The target is an AP2-like integrase N-terminal domain-containing protein from Cellulomonas, possibly a single domain of it: MSPKPLARQRADGGVTYQVKWRLGGTRAGAWASESFTSERAAQRFCLDVEDAGMQWPDGWVKGQGYVQAVEPAAPVTTYADVAA

The starting design is a 94-residue helical minibinder: SLIEVIFSNIDAIKEFFGKYLDAAEGEKKEYAEEIMEMLRDLVEQIKAQKKKSPLSKKDIRRIKNFVRFVKKQAKKTDHEKEISKLANEIEKLL

The site lies on the target's strands and neighboring loops. The binder's first helix runs past target Ala30, Trp31, Gln18, Ser33 and Ser35. Around the turn that follows, binder Asp22 and Ala24 form backbone hydrogen bonds with target Ala11 and Gln9. The second helix faces target Arg8, Lys20, Arg22 and Trp31, offering acidic side chains to the basic ones.

All structures here are models, and the effects on binding are computed estimates that no experiment has tested. Each mutant is compared with the working design, initially the starting sequence.

## Mutant 1: Val5Lys, Tyr31Met, Met38Glu

With Val5Lys, Tyr31Met and Met38Glu together, predicted affinity falls sharply. Binder Val5 originally rests against target Ala30, binder Tyr31 against target Arg8, and binder Met38 against target Lys20 and Trp31. Putting charges into nonpolar contacts may be costly, but the mutant cannot be placed reliably on the target, and no single replacement can be blamed.

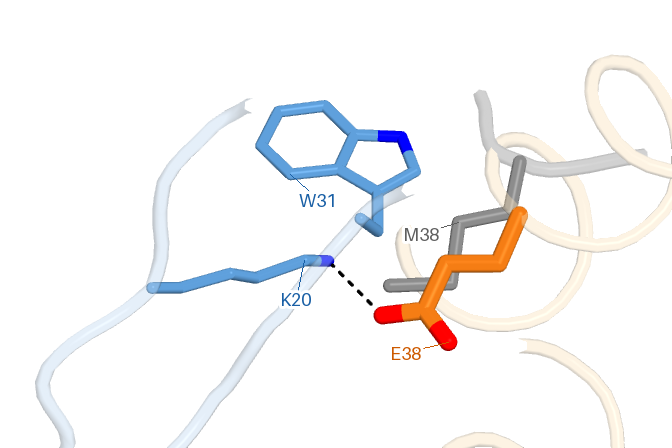
Met38Glu near target Lys20 and Trp31, with the old side chain gray, the new one orange and target residues blue. Each close-up shows one of several predicted models, with close polar atoms joined by dashes; the description keeps to bonds found in a majority of the models.

## Mutant 2: Val5Met

Val5Met alone is strongly disfavored by the calculation. Methionine keeps valine's contact with target Ala30 and also reaches Gly29, so lost contact is not the explanation. A compact, branched side chain may suit this loop better than a long, flexible one.

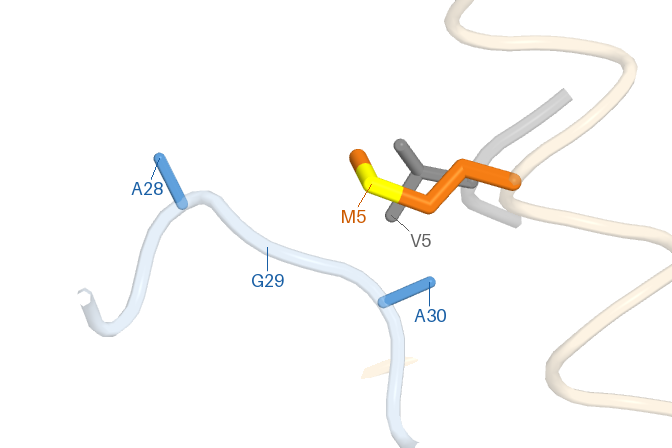
Val5Met beside target Ala28, Gly29 and Ala30.

## Mutant 3: Ala12Thr, Tyr31Ser

Predicted affinity rises with Ala12Thr and Tyr31Ser. Alanine only grazes target Trp31, whereas threonine hydrogen-bonds to its backbone. In the second helix, serine gives up most of tyrosine's contact with target Arg8. Binder Lys19 also gains hydrogen bonds to target Gln18 and Ser33, while binder Glu15 loses its bond to Ser33. The threonine is a plausible source of the gain, though it is not tested alone. Both replacements enter the working design.

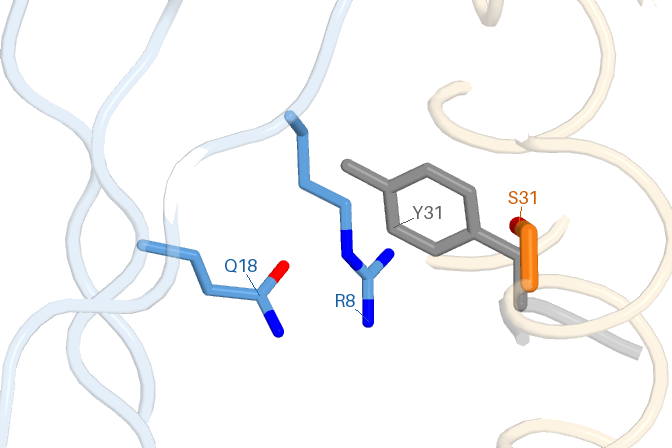
Tyr31Ser with target Arg8 and Gln18.

## Mutant 4: Phe16Tyr

Phe16Tyr lowers predicted affinity. Phenylalanine lies against target Gln18, Lys20 and Ser33; tyrosine keeps the latter two and hydrogen-bonds to Gln18. However, binder Thr12 loses its bond to the target Trp31 backbone, and binder Lys19 its bonds to target Gln18 and Ser33. The added hydroxyl seems to disturb more than it contributes.

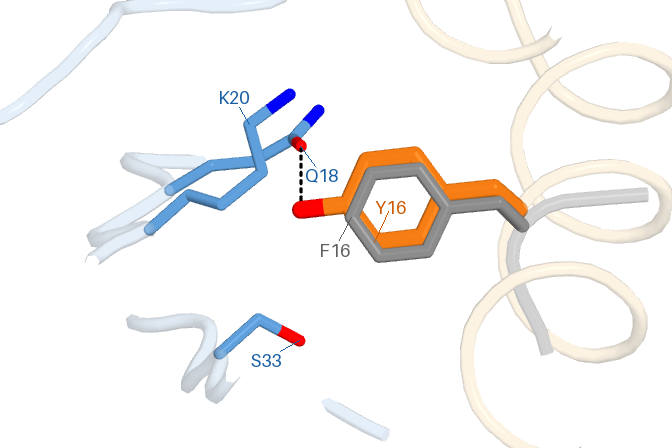
Phe16Tyr among target Gln18, Lys20 and Ser33.

## Mutant 5: Lys19Glu, Asp59Asn

The pair Lys19Glu and Asp59Asn brings a large fall in predicted affinity. Lysine hydrogen-bonds to target Gln18, Ser33 and Ser35, but glutamate retains only Gln18. The salt bridge from binder Glu30 to target Arg8 also disappears. Position 59, in the third helix, has no lasting contact either way, which makes the charge reversal at 19 the likelier cause.

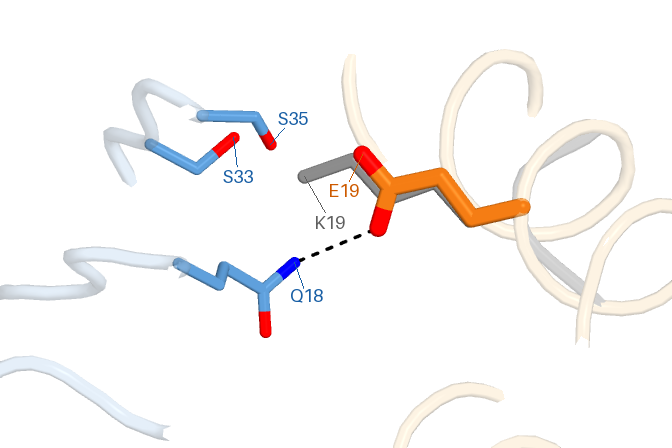
Lys19Glu facing target Gln18, Ser33 and Ser35.

## Mutant 6: Glu15Lys, Ala24Leu

Glu15Lys with Ala24Leu is heavily disfavored by the calculation, and no dependable bound arrangement emerges. Binder Glu15 normally forms a salt bridge with target Lys62, which a lysine would repel. Binder Ala24 sits against target Gln9 and Arg10, where leucine might crowd the backbone pairing. Either could account for the result.

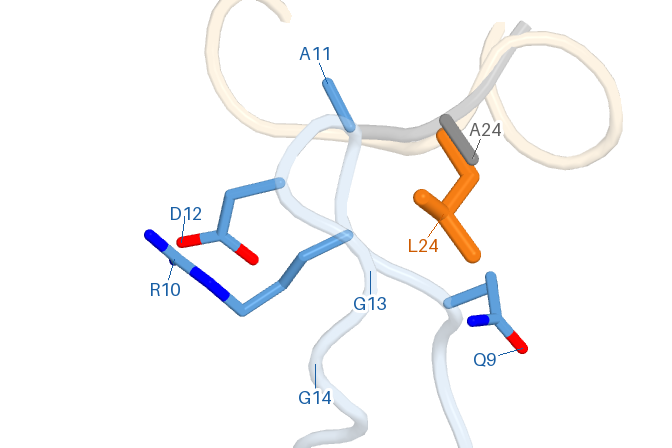
Ala24Leu, overlaid on the earlier design's pose, near target Gln9, Arg10 and Ala11.

## Mutant 7: Asn9Thr

Predicted affinity drops steeply with Asn9Thr. Asparagine touches target Ala30 and hydrogen-bonds to the backbone of target Trp31, while threonine only brushes Trp31. Both side chains are polar, but the shorter threonine apparently lacks the reach or geometry for this bond.

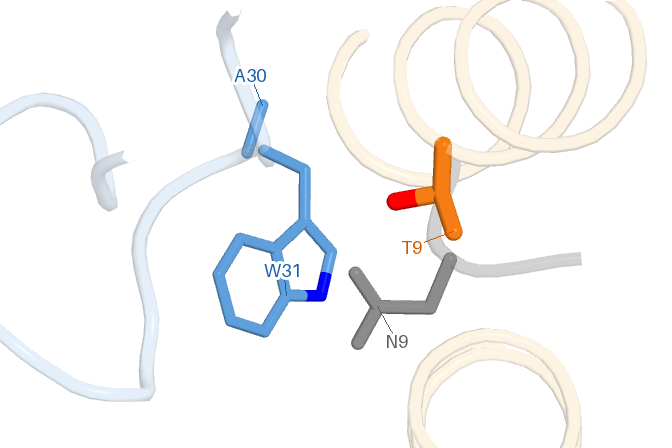
Asn9Thr next to target Ala30 and Trp31.

## Mutant 8: Asn9Gly, Glu27Asp

The calculation strongly disfavors Asn9Gly combined with Glu27Asp. Glycine leaves position 9 without a steady contact, and binder Thr12 also loses its bond to the target Trp31 backbone. Aspartate preserves glutamate's contacts with target Arg8 and Gln9, including the hydrogen bond to the Gln9 backbone. Suspicion therefore rests mainly on the missing asparagine.

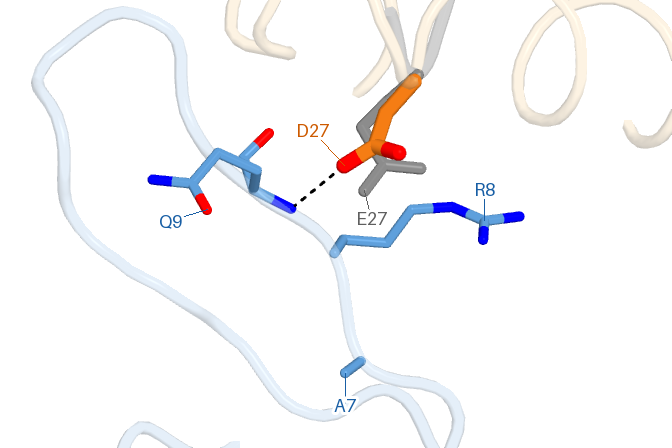
Glu27Asp alongside target Ala7, Arg8 and Gln9.

## Mutant 9: Glu27Asn

Glu27Asn causes a large fall in predicted affinity. Asparagine still bonds to the target Gln9 backbone but no longer lies against Arg8 and Gln9. That bond alone is evidently not enough: glutamate's length, its negative charge near the arginine, or both probably matter.

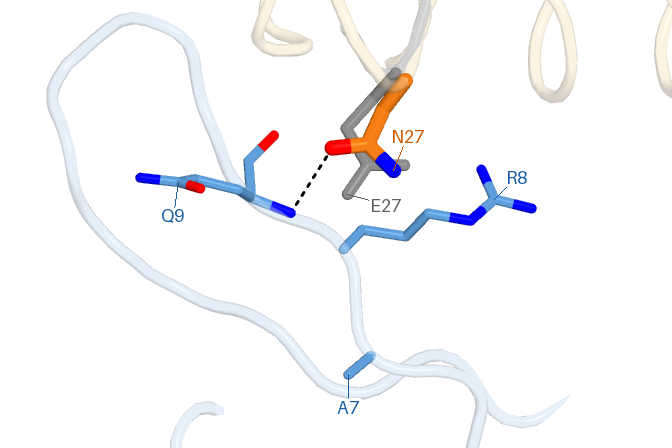
Glu27Asn with target Ala7, Arg8 and Gln9.

## Mutant 10: Thr12Tyr, Asp22Trp, Glu37Val

Under Thr12Tyr, Asp22Trp and Glu37Val, predicted affinity falls a long way. In the working design, binder Thr12 bonds to the backbone of target Trp31, binder Glu37 touches that same residue, and binder Asp22 pairs backbones with target Ala11. Large rings may not fit at such close approaches, but the mutant's position is too uncertain to tell.

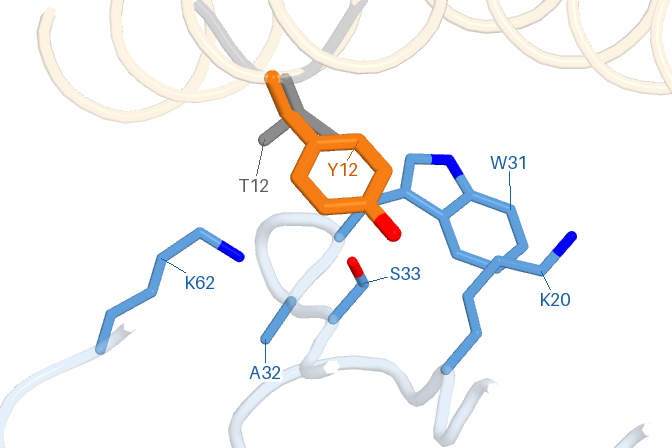
Thr12Tyr, superposed on the earlier design's pose, near target Trp31, Ala32 and Ser33.

## Mutant 11: Asn9Thr, Phe16Tyr, Glu30Gln

Asn9Thr, Phe16Tyr and Glu30Gln are together strongly disfavored by the calculation. Thr9 again misses the target Trp31 backbone, and Tyr16 again bonds to target Gln18. Neutral Gln30 gives up the salt bridge to target Arg8, and binder Glu34 loses its bridge to target Lys20. Since the first two replacements each lower predicted affinity alone, this says little about Gln30.

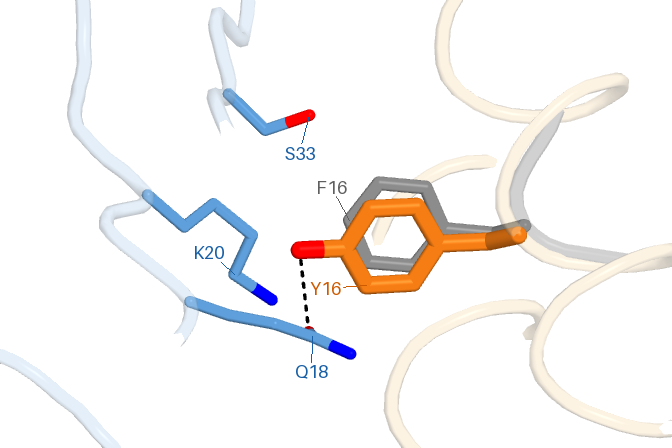
Phe16Tyr beside target Gln18, Lys20 and Ser33.

## Mutant 12: Lys19Phe, Glu30Gln, Ser31Tyr

With Lys19Phe, Glu30Gln and Ser31Tyr, predicted affinity rises. Phenylalanine trades lysine's hydrogen bonds for packing against target Gln18. The restored binder Tyr31 lies against target Arg8 and Gln18 and hydrogen-bonds to the latter, taking over from binder Phe16 and Glu34, which lose their Gln18 contacts. Gln30 again forfeits the bridge to target Arg8.

Aromatic rings fit well against the flat ends of glutamine and arginine side chains, which may outweigh the lost polar contacts, though the individual effects are not separated. All three replacements are carried into the working design.

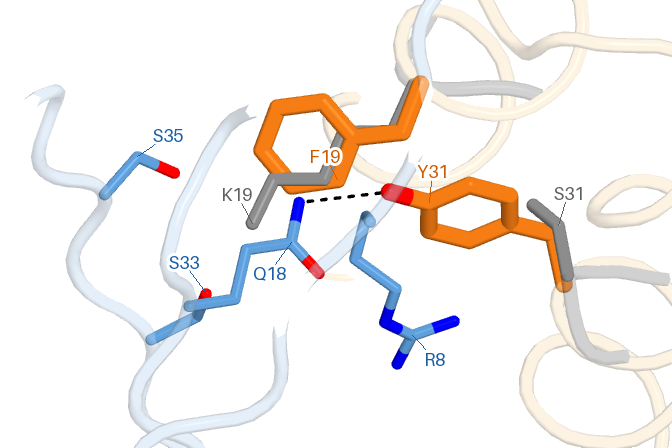
Lys19Phe and Ser31Tyr around target Arg8, Gln18, Ser33 and Ser35.

## Mutant 13: Phe19Tyr, Asp41Phe

The calculation disfavors Phe19Tyr with Asp41Phe. Tyrosine meets target Gln18 much as phenylalanine does. At binder position 41, a salt bridge to target Arg22 and a hydrogen bond to target Trp31 give way to nonpolar contact with Gly29 and Trp31. Binder Asn9 also loses its hold on target Ala30 and Trp31, suggesting that the bulky Phe41 unsettles this end of the site.

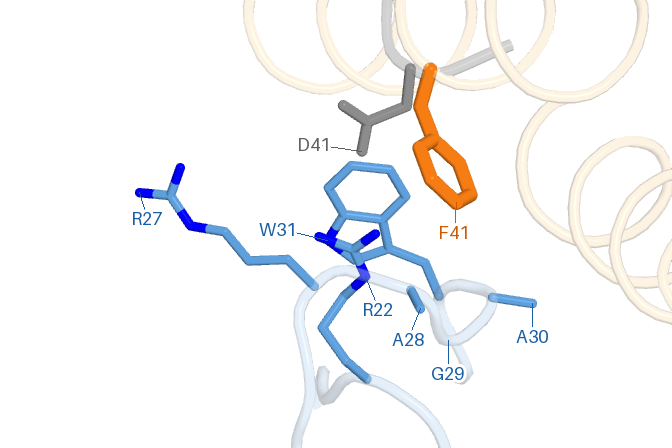
Asp41Phe near target Arg22, Gly29 and Trp31.

## Mutant 14: Phe16Ile, Phe19Trp, Tyr31Trp

Predicted affinity falls sharply with Phe16Ile, Phe19Trp and Tyr31Trp, and the model finds no convincing placement. Isoleucine removes the ring that lies on target Lys20 and Ser33, while the tryptophans enlarge both rings flanking target Gln18 and remove the tyrosine hydroxyl. Shape probably matters here as well as hydrophobicity.

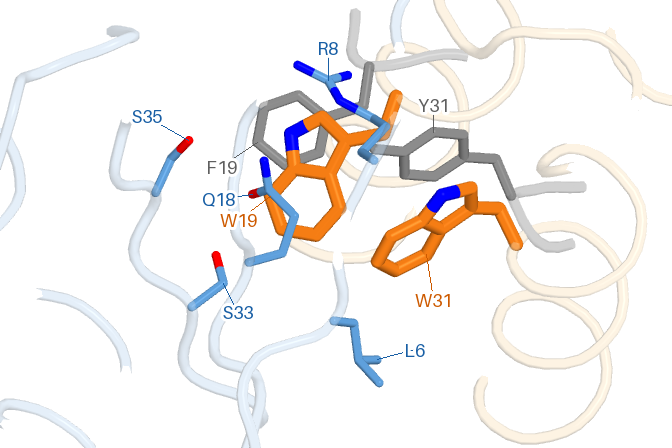
Tyr31Trp and Phe19Trp with target Arg8, Gln18, Ser33 and Ser35.

## Mutant 15: Asn9Thr, Glu27Asp

Asn9Thr plus Glu27Asp is strongly disfavored by the calculation. Threonine touches target Trp31 without asparagine's backbone bond, which binder Ser8 now supplies. Aspartate keeps the bond to the target Gln9 backbone and the contact with Arg8, but packs less against Gln9. Because Asn9Thr is costly by itself, aspartate's own effect remains unclear.

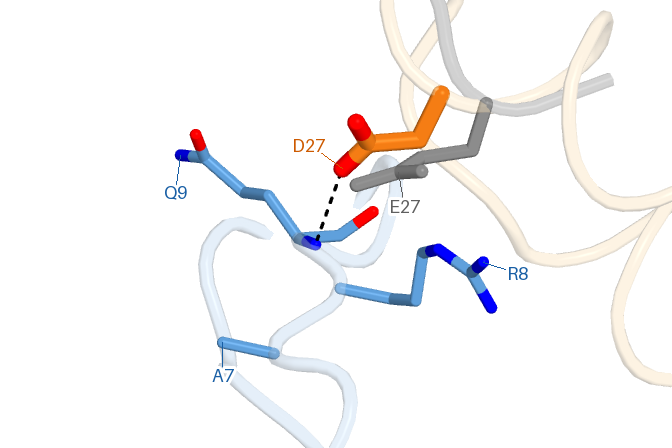
Glu27Asp near target Ala7, Arg8 and Gln9.

## Mutant 16: Glu15Ser, Ala24Arg, Tyr31Phe

A large fall in predicted affinity follows Glu15Ser, Ala24Arg and Tyr31Phe. Serine cannot form the salt bridge to target Lys62, arginine brings bulk and positive charge beside target Arg10, and phenylalanine lacks the hydroxyl that bonds to target Gln18. Without a trustworthy model of the complex, these remain possible causes only.

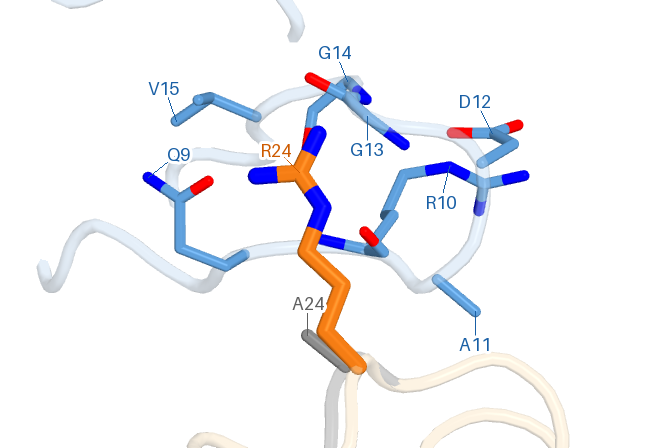
Ala24Arg, laid over the earlier design's pose, near target Gln9, Arg10 and Ala11.

## Mutant 17: Asn9Thr

Asn9Thr, now alone in the current working design, lowers predicted affinity greatly. Threonine again loses the contact with target Ala30 and the bond to the Trp31 backbone. Binder Ser8 picks up a bond to that backbone and binder Glu15 one to target Ser33, but these apparently cannot compensate.

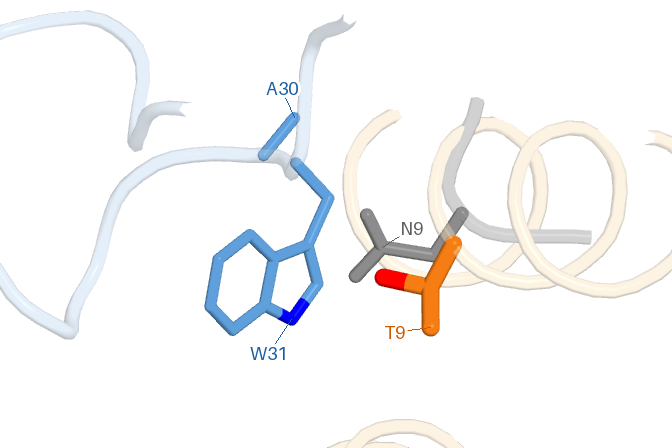
Asn9Thr facing target Ala30 and Trp31.

## Mutant 18: Phe17Val

Phe17Val leaves predicted affinity essentially unchanged. Although it is adjacent to binder Phe16, position 17 makes no sustained contact with the target as either residue, which fits the neutral result. The working design keeps phenylalanine.

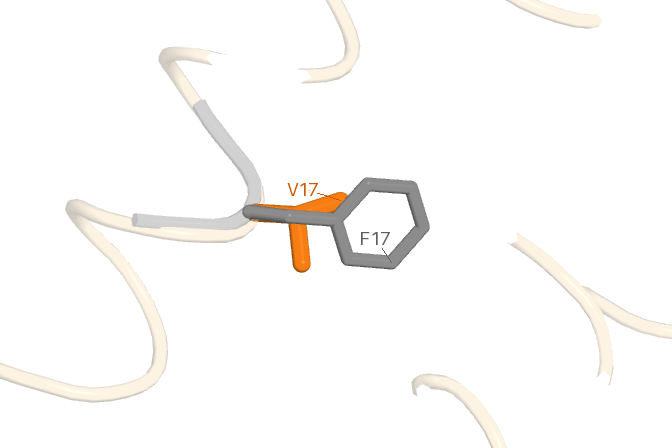
Phe17Val, with no target residue close enough to be drawn.

## Mutant 19: Ser8Gly

Ser8Gly is favored by the calculation and joins the working design. Serine and glycine both only skim target Ala30 and Trp31, so the contacts do not explain the gain. Glycine usually destabilizes a helix, but here it may leave more room for the target's loop.

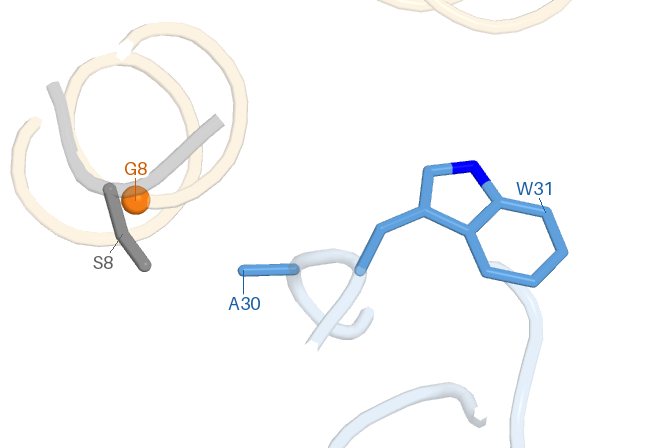
Ser8Gly beside target Ala30 and Trp31.

## The resulting design

The best design overall is mutant 19: SLIEVIFGNIDTIKEFFGFYLDAAEGEKKQYAEEIMEMLRDLVEQIKAQKKKSPLSKKDIRRIKNFVRFVKKQAKKTDHEKEISKLANEIEKLL

It differs from the start by Ser8Gly, Ala12Thr, Lys19Phe and Glu30Gln, with binder position 31 back at tyrosine. Its predicted affinity is far higher than the starting design's, and its interface is modeled with confidence.

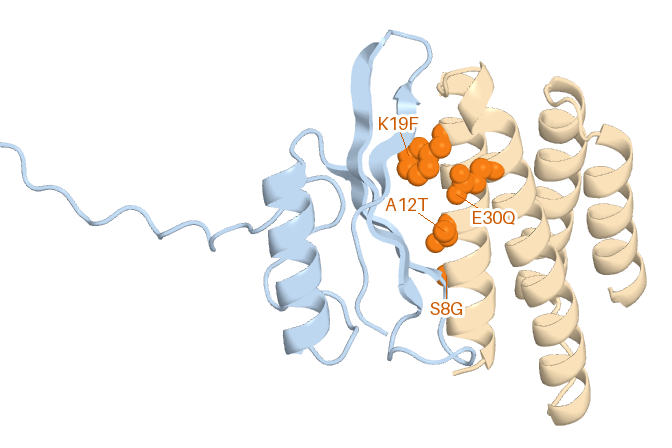
The final complex, with the target pale blue, the binder pale orange and side chains that differ from the start as orange spheres.

Around target Ala30 and Trp31, the predictions favor compact binder residues: Val5, Gly8, and Asn9 and Thr12 with their hydrogen bonds to the target backbone. Asn9 has the firmest support, as even threonine is strongly disfavored there.

In the middle of the site, they favor rings of moderate size: binder Phe16 against target Lys20 and Ser33, Phe19 against target Gln18, and Tyr31 against target Arg8 and Gln18. Binder Met38 adds nonpolar contact with target Trp31.

The target's basic residues are met by acidic ones: binder Glu27 by target Arg8 and Gln9, Glu34 with target Arg8 and Lys20, Glu15 with target Lys62, and Asp41 with target Arg22. Binder Asp22 and Ala24 maintain the backbone pairing with target Ala11 and Gln9.

The calculations argue directly against methionine at binder position 5, threonine at 9, tyrosine at 16 and asparagine at 27. Less certainly, since these come only in combinations, they argue against bulk at 12, 22, 24 and 41, tryptophans flanking target Gln18, a negative charge at 19, and removing the acid at 15.